# Shaping a minibinder for an ankyrin repeat protein

The target was an ankyrin repeat family protein from the canis group: MNQHLPKIYSVEDYYIQIFYCITQNNLSGLRSLINKLQELGVSLSTIMYEVRTSDVGDNLLIYAVRQKKLDIVRFLLSIGADSNFTNYNDETPLSISVKNGSIDIAHAILIAQ

The starting design was a 70-residue minibinder: MKKEPIEITIPYETEEEAEKYRKQAIKILEKLKKDGIESITLEGSDELKKKNEKLLKEFEKEVEEILKRQ

The two are predicted to dock like this:
Amino acid sequence: MNQHLPKIYSVEDYYIQIFYCITQNNLSGLRSLINKLQELGVSLSTIMYEVRTSDVGDNLLIYAVRQKKLDIVRFLLSIGADSNFTNYNDETPLSISVKNGSIDIAHAILIAQ
Amino acid sequence: MKKEPIEITIPYETEEEAEKYRKQAIKILEKLKKDGIESITLEGSDELKKKNEKLLKEFEKEVEEILKRQ
């Protein structure tokens, strides 16, 4: 007998999927997930500032910089991501881009500032 | 429309990171100096600063030289 479970998406499930989209360079999926969260009443401010990785406290922007996903970095900056955000290790989007040598990403961050 | 000067601080936690991040910082600065970068510094513990004193002094000179060519 197949058990049919209703799909109940916790906020945490959406956050896991967002980070997965960034890891996979899936900009269209990322846009859809952000829109869905906003429809569920999660503010863009919460998504940009309060959603963080458990290890070093990366927000979405720092995570995208660390993953070297230029198109996603540009998208997040275009919707108001804080280019000066700091994780738990005092790393910023700009310092991470320098650490990993991502010239195009560093440039995108400099333009946004 | 002029941007505010940008100062980049890069934390490091090991001697090996100091050398790695120096190389990456110079690469970035060479390409992006006209985009408002006024300084790049490496920040470590007092113990690491002492251990890397020569590297840090050389880095400071490299940064100054690159920015001077603007």
């Amino acid at each position: 007998m197949n058990q049919h479970l209703p799909k109940i998406y916790s906020v945490e499930d959406y956050y896991i999927q967002i980070f997965y989209c960034i890891t996979q360079n899936n900009l269209s999926g990322l846009r859809s997930l952000i829109n869905k969260l906003q429809e569920l009443g999660v503010s863009l401010s919460t998504i940009m500032y309060e959603v963080r990785t458990s290890d070093v406290g990366d927000n979405l922007l720092i995570y995208a910089v660390r993953q070297k996903k230029l198109d996603i970095v540009r998208f997040l900056l275009s919707i108001g991501a804080d280019s000066n955000f700091t994780n738990y290790n005092d790393e910023t989007p700009l310092s991470i881009s320098v650490k990993n040598g991502s010239i195009d990403i560093a440039h995108a961050i400099l333009i946004a500032q | 429309m002029k941007k505010e000067p940008i100062e980049i601080t890069i934390p490091y936690e090991t001697e090996e990171e100091a050398e790695k991040y120096r190389k990456q910082a110079i690469k970035i600065l060479e390409k992006l100096k006209k985009d408002g970068i006024e300084s790049i510094t490496l920040e470590g513990s007092d113990e690491l600063k002492k251990k890397n004193e020569k590297l840090l002094k050389e880095f400071e000179k490299e940064v100054e030289e690159i920015l001077k060519r603007q």

The site was a largely helical patch of the target, with nonpolar Leu94, Val98, Ile103, Ala106 and Leu110 lying alongside Lys99, Gly101 and His107. The binder covered it with its first strand, its first helix and nearby loops. Below, residues numbered up to 70 belong to the binder, and higher numbers to the target.

Every verdict on binding came from a predicted interface, so structures and outcomes alike were computed, not measured. Each round mutated the template, the best design up to that point.

## The loops and helix around target Leu110

Round 1 changed lysine 3 to methionine. This loop lysine had hydrogen-bonded to the backbone of target Leu110 and Ile111. The variant was predicted to be a poorer binder than the template. Met3 found no lasting contact, and the lost hydrogen bonds probably explained the cost in this template.

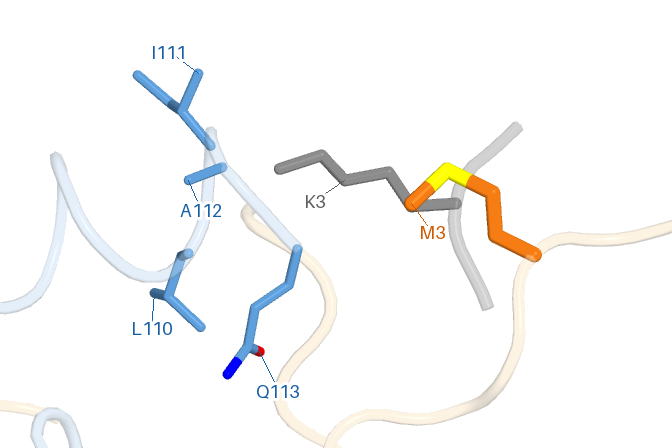
Lysine 3 to methionine near target Leu110 and Ile111, with the old side chain gray, the new one orange and target residues blue. Throughout, dashed lines are the polar contacts of just the one model drawn; the text goes by what most predictions agree on, which may be fewer bonds.

Round 2 tried three helix mutations: alanine 25 to tyrosine, lysine 31 to glutamine and leucine 32 to phenylalanine. Ala25 had grazed target Val98, Lys31 had leaned on Ile103, and Leu32 had nestled among Ile103, Ala106, His107 and Leu110. Modelled binding dropped steeply. No reliable complex emerged; the two aromatic rings may have crowded the interface, but no single mutation could be blamed.

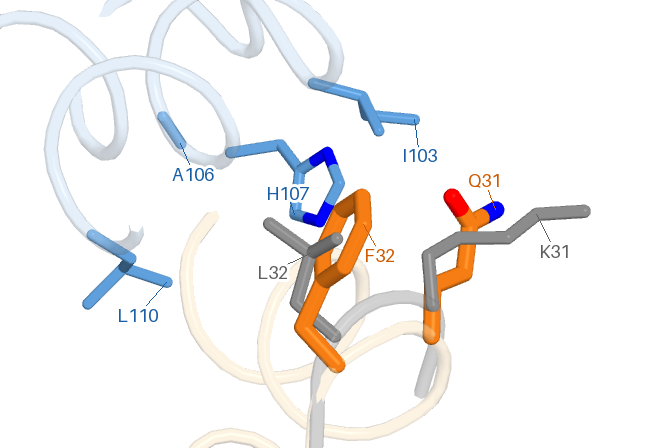
Leucine 32 to phenylalanine and lysine 31 to glutamine, with target Ile103, Ala106, His107 and Leu110.

Round 3 changed isoleucine 37 to methionine, at a loop position resting on target Leu110. Introducing it lowered the predicted affinity. Met37 kept Leu110 and reached Leu94, while binder Asp35 picked up His107, so the contacts did not explain the decline.

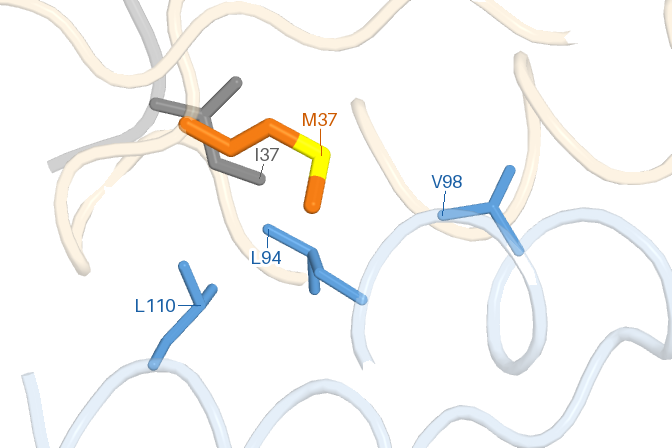
Isoleucine 37 to methionine, with target Leu94, Val98 and Leu110.

Round 4 changed aspartate 35 to methionine, at another loop position lying against target Leu110. This variant was predicted to bind better than the template. Met35 touched both His107 and Leu110. A carboxylate is costly to shield from water, so an uncharged side chain plausibly suited the neighbouring leucine better. The variant became the template.

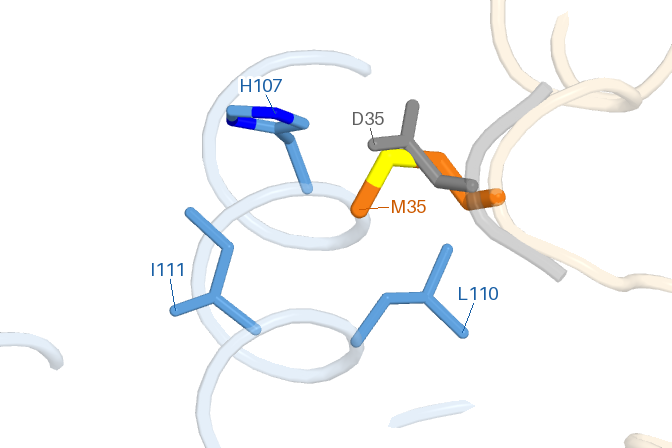
Aspartate 35 to methionine, with target His107, Leu110 and Ile111.

## The helix face and its flanks

Round 5 combined glutamine 24 to leucine, methionine 35 to aspartate and glutamine 70 to arginine. Gln24, in the helix, had met target Lys99 and Gly101, Met35 had covered His107 and Leu110, and the terminal Gln70 had no regular partner. The binder's computed hold on the target was far weaker. It docked differently, with Leu24 against Ile103 and His107 and neither Asp35 nor Arg70 steadily engaged. A new nonpolar spot, together with the restored charge, may have favored the shift.

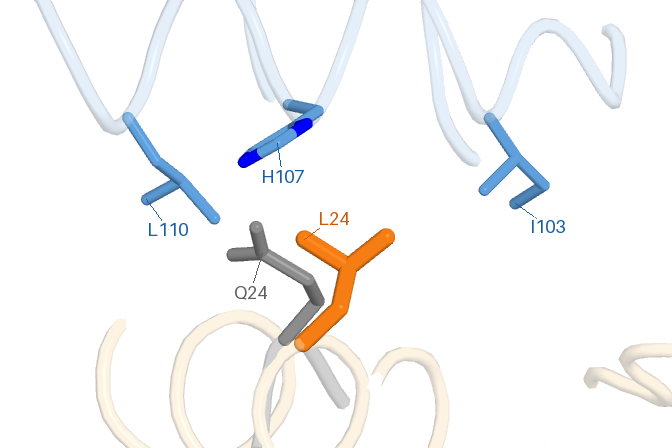
Glutamine 24 to leucine, with target Ile103, His107 and Leu110 and the old binder overlaid on the variant's pose.

Round 6 changed proline 11 to histidine, lysine 27 to tyrosine and isoleucine 28 to phenylalanine. Pro11, on the strand, had rested on target Lys99 and made a backbone hydrogen bond to it. In the helix, Lys27 had touched Ile103, and Ile28 had touched Val98, Gly101 and Ile103. The predicted strength of the interaction was essentially undisturbed, and the template stayed.

Tyr27 kept Ile103, and Phe28 added Ser97, Ser102 and Ala106, but His11 only brushed Asn89, Asp90 and Lys99. Binder Gln24 traded its packing for a hydrogen bond to the Lys99 backbone, and binder Ile8 lost Val98. Gains and losses apparently cancelled.

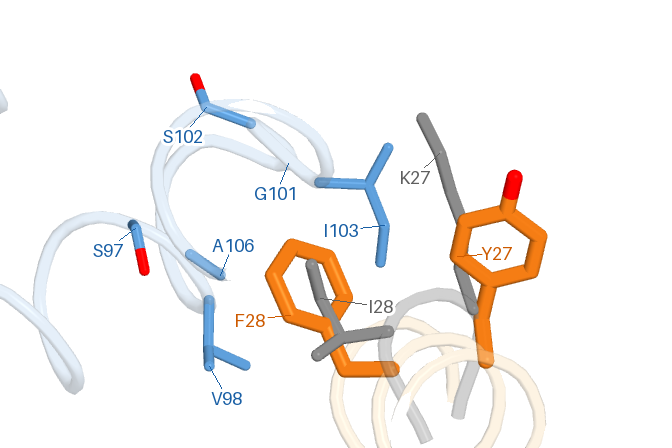
Isoleucine 28 to phenylalanine and lysine 27 to tyrosine, with target Ser97, Val98, Gly101, Ser102, Ile103 and Ala106.

Round 7 changed proline 11 to leucine, isoleucine 28 to tyrosine and leucine 32 to valine. Pro11 had held target Lys99, while Ile28 and Leu32 had together spanned the patch from Val98 to Leu110. The prediction was for a much poorer binder than the template, with no trustworthy placement. Burying a hydroxyl or shortening Leu32 could each have hurt, but the effects were inseparable.

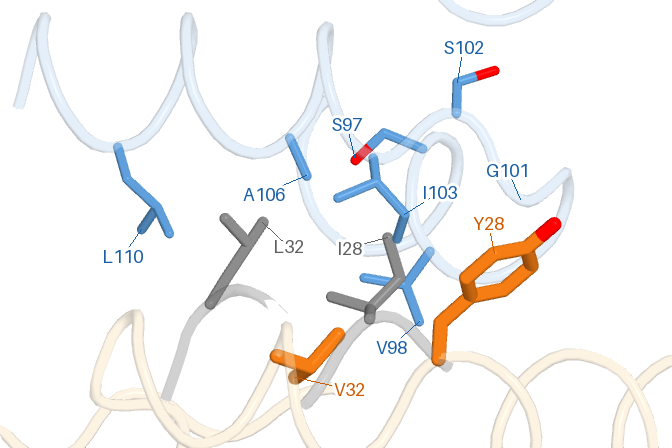
Isoleucine 28 to tyrosine and leucine 32 to valine, with target Val98, Gly101, Ile103, Ala106 and Leu110.

Round 8 tried isoleucine 37 to methionine again, now alongside Met35, where Ile37 had only skimmed target Leu110. Binding fell sharply in the model. Met37 settled against Leu110, but on the binder's strand Ile8 lost Val98, and Pro11 lost both its packing and its hydrogen bond with Lys99. The closer loop contact seemed to come at the strand's expense.

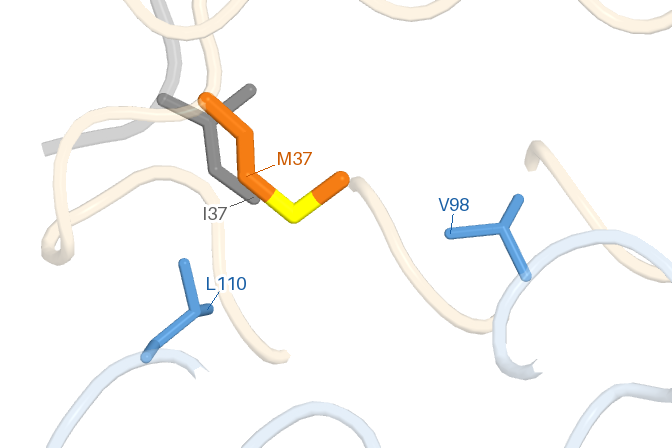
Isoleucine 37 to methionine, with target Val98 and Leu110.

## Across the nonpolar patch

Round 9 combined isoleucine 8 to leucine, leucine 32 to valine and isoleucine 37 to methionine. Ile8 had lain on target Leu94, Ser95 and Val98, Leu32 on the helix from Ile103 to Leu110, and Ile37 at the edge of Leu110. These mutations greatly lowered the expected affinity, and the binder could not be placed with confidence. All three preserved nonpolar character, which suggested that shape mattered too.

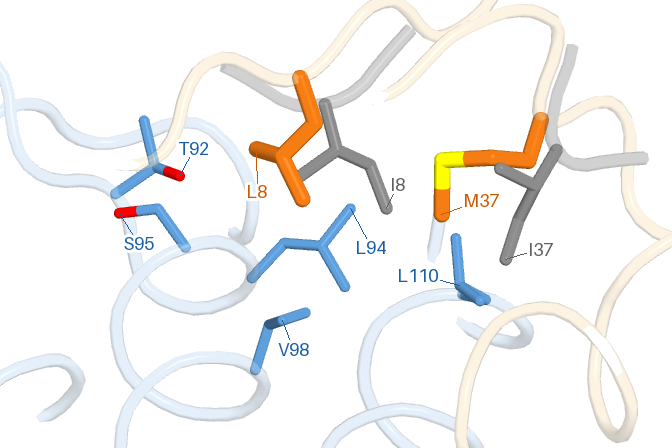
Isoleucine 8 to leucine and isoleucine 37 to methionine, with target Leu94, Ser95, Val98 and Leu110.

Round 10 changed proline 11 to lysine, glutamine 24 to isoleucine and methionine 35 to aspartate. Pro11 had contacted target Lys99, Gln24 both Lys99 and Gly101, and Met35 both His107 and Leu110. The variant was computed to be a far worse binder than the template. It sat in another orientation, with Ile24 on Ile103 and His107 and no persistent contact from Lys11 or Asp35. The resemblance to round 5 pointed to what they shared: a nonpolar residue 24 paired with Asp35.

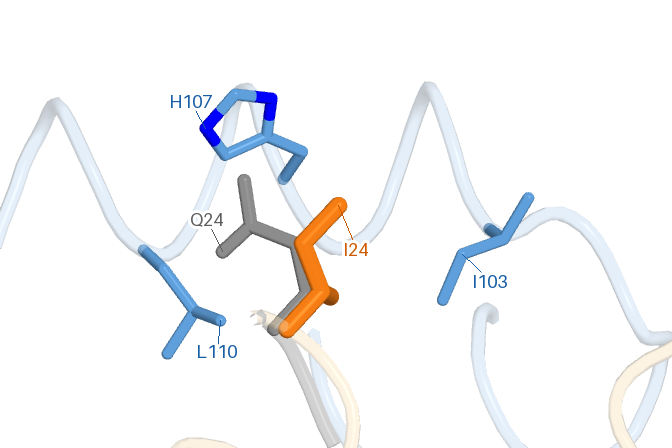
Glutamine 24 to isoleucine, with target Ile103, His107 and Leu110 and the old binder overlaid on the variant's pose.

Round 11 changed isoleucine 8 to leucine, isoleucine 10 to tryptophan and leucine 32 to alanine. The two strand isoleucines had covered target Leu94, Ser95, Val98 and Lys99, and Leu32 had bridged Ile103 and Leu110. The modelled grip on the target was much weaker, and no dependable arrangement appeared. Alanine may have left a hollow, and tryptophan may have been too bulky.

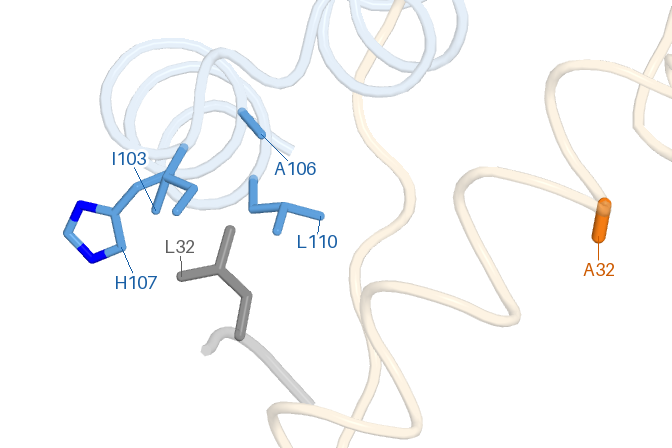
Leucine 32 to alanine, overlaid on the template's pose, with target Ile103, Ala106, His107 and Leu110.

Round 12 combined proline 11 to leucine, alanine 25 to tyrosine and methionine 35 to arginine. Pro11 had bonded to target Lys99, Ala25 had just reached Val98, and Met35 had lain over His107 and Leu110. The predicted interaction was severely undermined, leaving the docking uncertain. As in round 2, Tyr25 may have lacked room, although it was never tested alone.

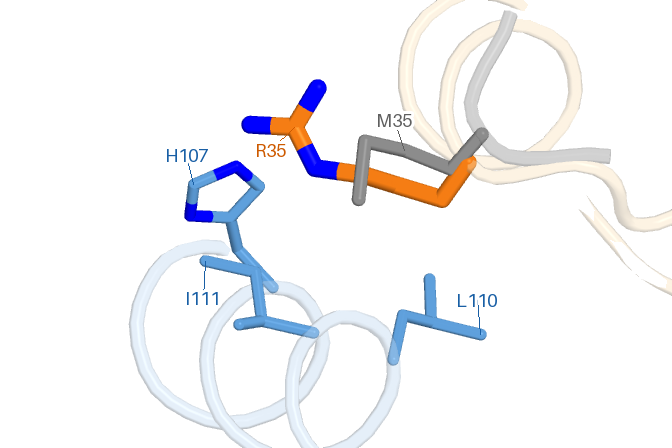
Methionine 35 to arginine, overlaid on the template's pose, with target His107, Leu110 and Ile111.

Round 13 changed proline 11 to isoleucine, glutamine 24 to isoleucine and isoleucine 28 to valine. Between them, the old residues had touched target Val98, Lys99, Gly101 and Ile103. The result was expected to bind far more poorly than the template. There was no convincing complex to inspect, but altering three contacts around one turn of the target plausibly spoiled the fit.

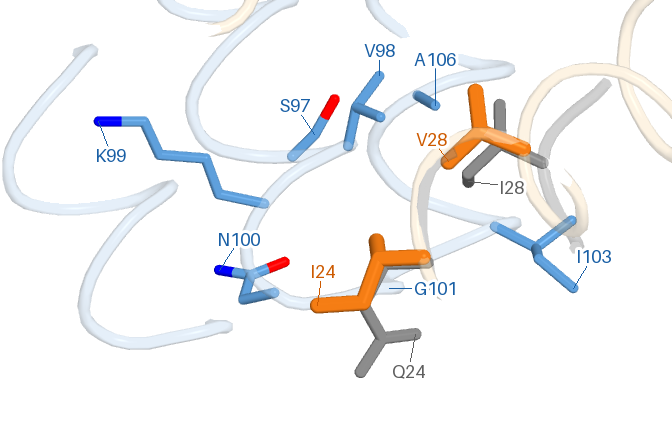
Isoleucine 28 to valine and glutamine 24 to isoleucine, overlaid on the template's pose, with target Val98, Lys99, Gly101 and Ile103.

## The strand and its surroundings

Round 14 tried isoleucine 6 to phenylalanine, at a strand position against target Leu110. Binding dropped, according to the model. Phe6 still touched Leu110, while binder Gln24 lost Lys99. The larger ring gained no new partner and may have nudged the binder out of line.

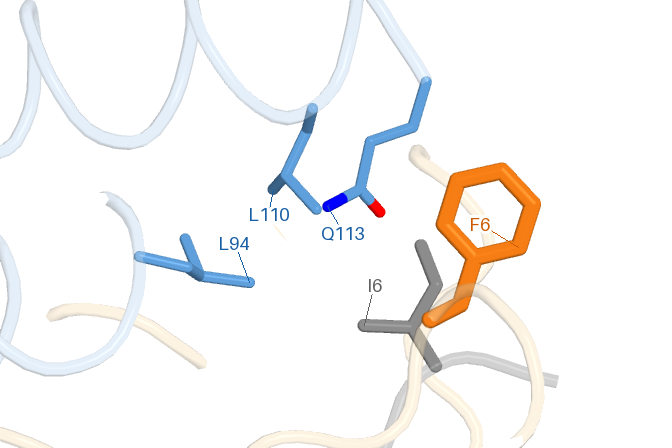
Isoleucine 6 to phenylalanine, with target Leu94, Leu110 and Gln113.

Round 15 changed alanine 25 to valine, where the helix had made only glancing contact with target Val98. The mutation reduced the computed affinity. Val25 pressed on Val98, but binder Ile8 lost that same residue, and Pro11 lost its hydrogen bond and packing with Lys99. The added bulk probably propped the strand away from the target, consistent with both Tyr25 variants.

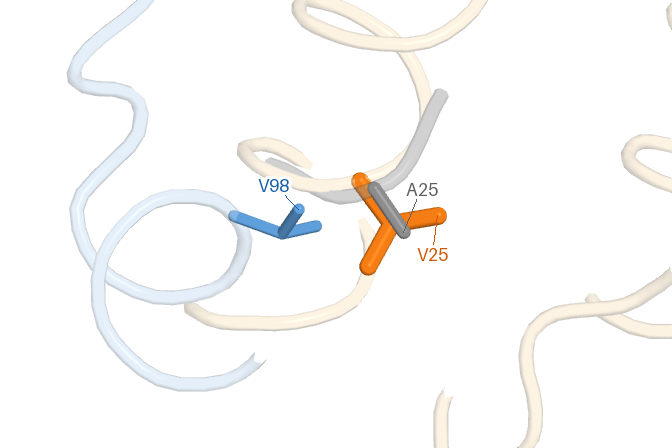
Alanine 25 to valine, with target Val98.

Round 16 combined lysine 3 to alanine, proline 11 to lysine and methionine 35 to asparagine. In this template Lys3 no longer had a stable contact, Pro11 engaged target Lys99, and Met35 lay on His107 and Leu110. The variant was predicted to be a better binder than the template, and replaced it.

Ala3 remained unengaged, and Asn35 kept Leu110. Lys11 formed a salt bridge with target Asp90 and a hydrogen bond to the backbone of Asn89. These polar links offered a plausible explanation, though no variant isolated them. The same lysine had found no steady partner in round 10, so its value appeared to depend on the accompanying mutations.

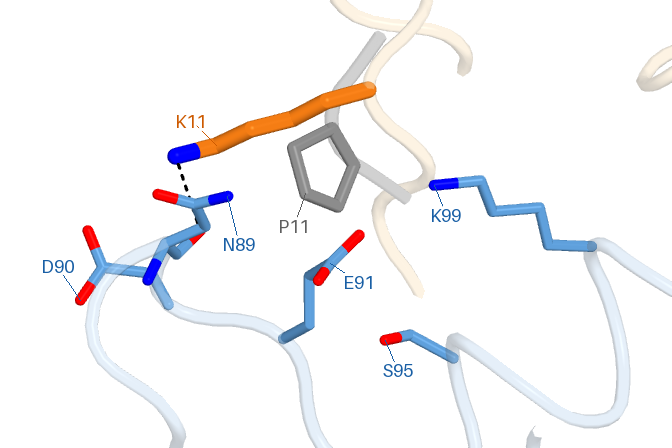
Proline 11 to lysine, with target Asn89, Asp90 and Lys99.

Round 17 changed isoleucine 8 to tyrosine, where the strand met target Leu94, Ser95 and Val98. The binder's predicted hold was far weaker, and no credible docking remained. A large ring with a polar tip probably could not fit where the compact isoleucine had.

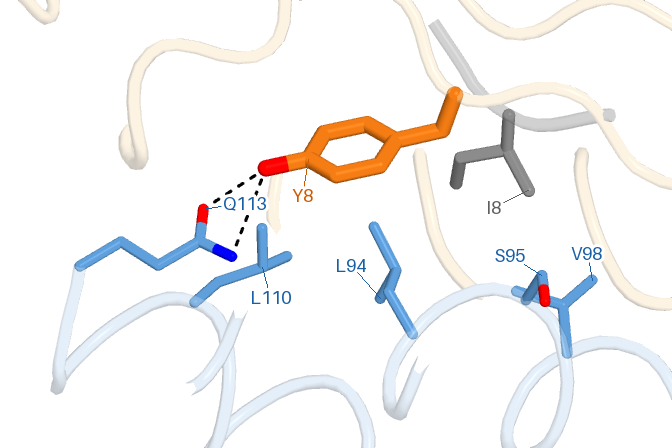
Isoleucine 8 to tyrosine, with target Leu94, Ser95, Val98 and Leu110.

## The interface as a whole

The best design overall came from round 16: MKAEPIEITIKYETEEEAEKYRKQAIKILEKLKKNGIESITLEGSDELKKKNEKLLKEFEKEVEEILKRQ

It differed from the start by lysine 3 to alanine, proline 11 to lysine and aspartate 35 to asparagine. It was predicted to bind better than the starting design, and its interface was modelled with confidence.

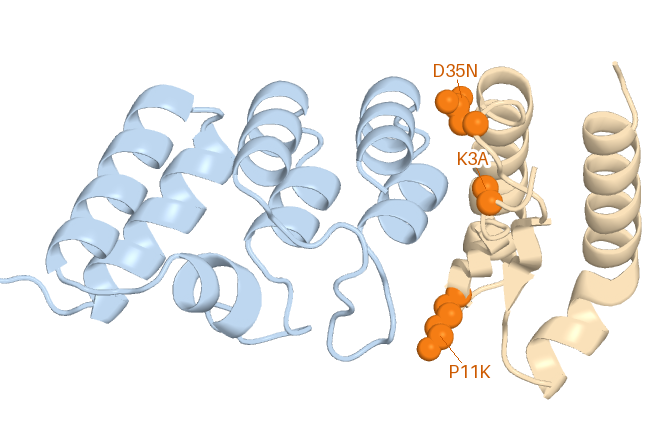
The final complex, with the target pale blue, the binder pale orange and the side chains that differ from the start as orange spheres.

The predictions favored an aliphatic core on the binder: Ile8 and Ile10 around target Val98, Ile28 and Leu32 around Ile103, and Ile6 and Ile37 against Leu110. Phenylalanine was tolerated at position 28 in one combination. At the rim, binder Tyr21 and Gln24 met target Lys99, while Lys27 and Lys31 lay on Ile103. The models also preferred a small alanine at 25, an uncharged methionine or asparagine at 35 and, in the best combination, a lysine at 11 within reach of target Asp90.

They disfavored phenylalanine at 6, tyrosine at 8, added bulk at 25 and methionine at 37. Every combination that replaced Leu32 or made residue 24 nonpolar also fared much worse, although neither change was tested alone. Above all, the predictions favored keeping the strand and helix seated together over gaining one local contact.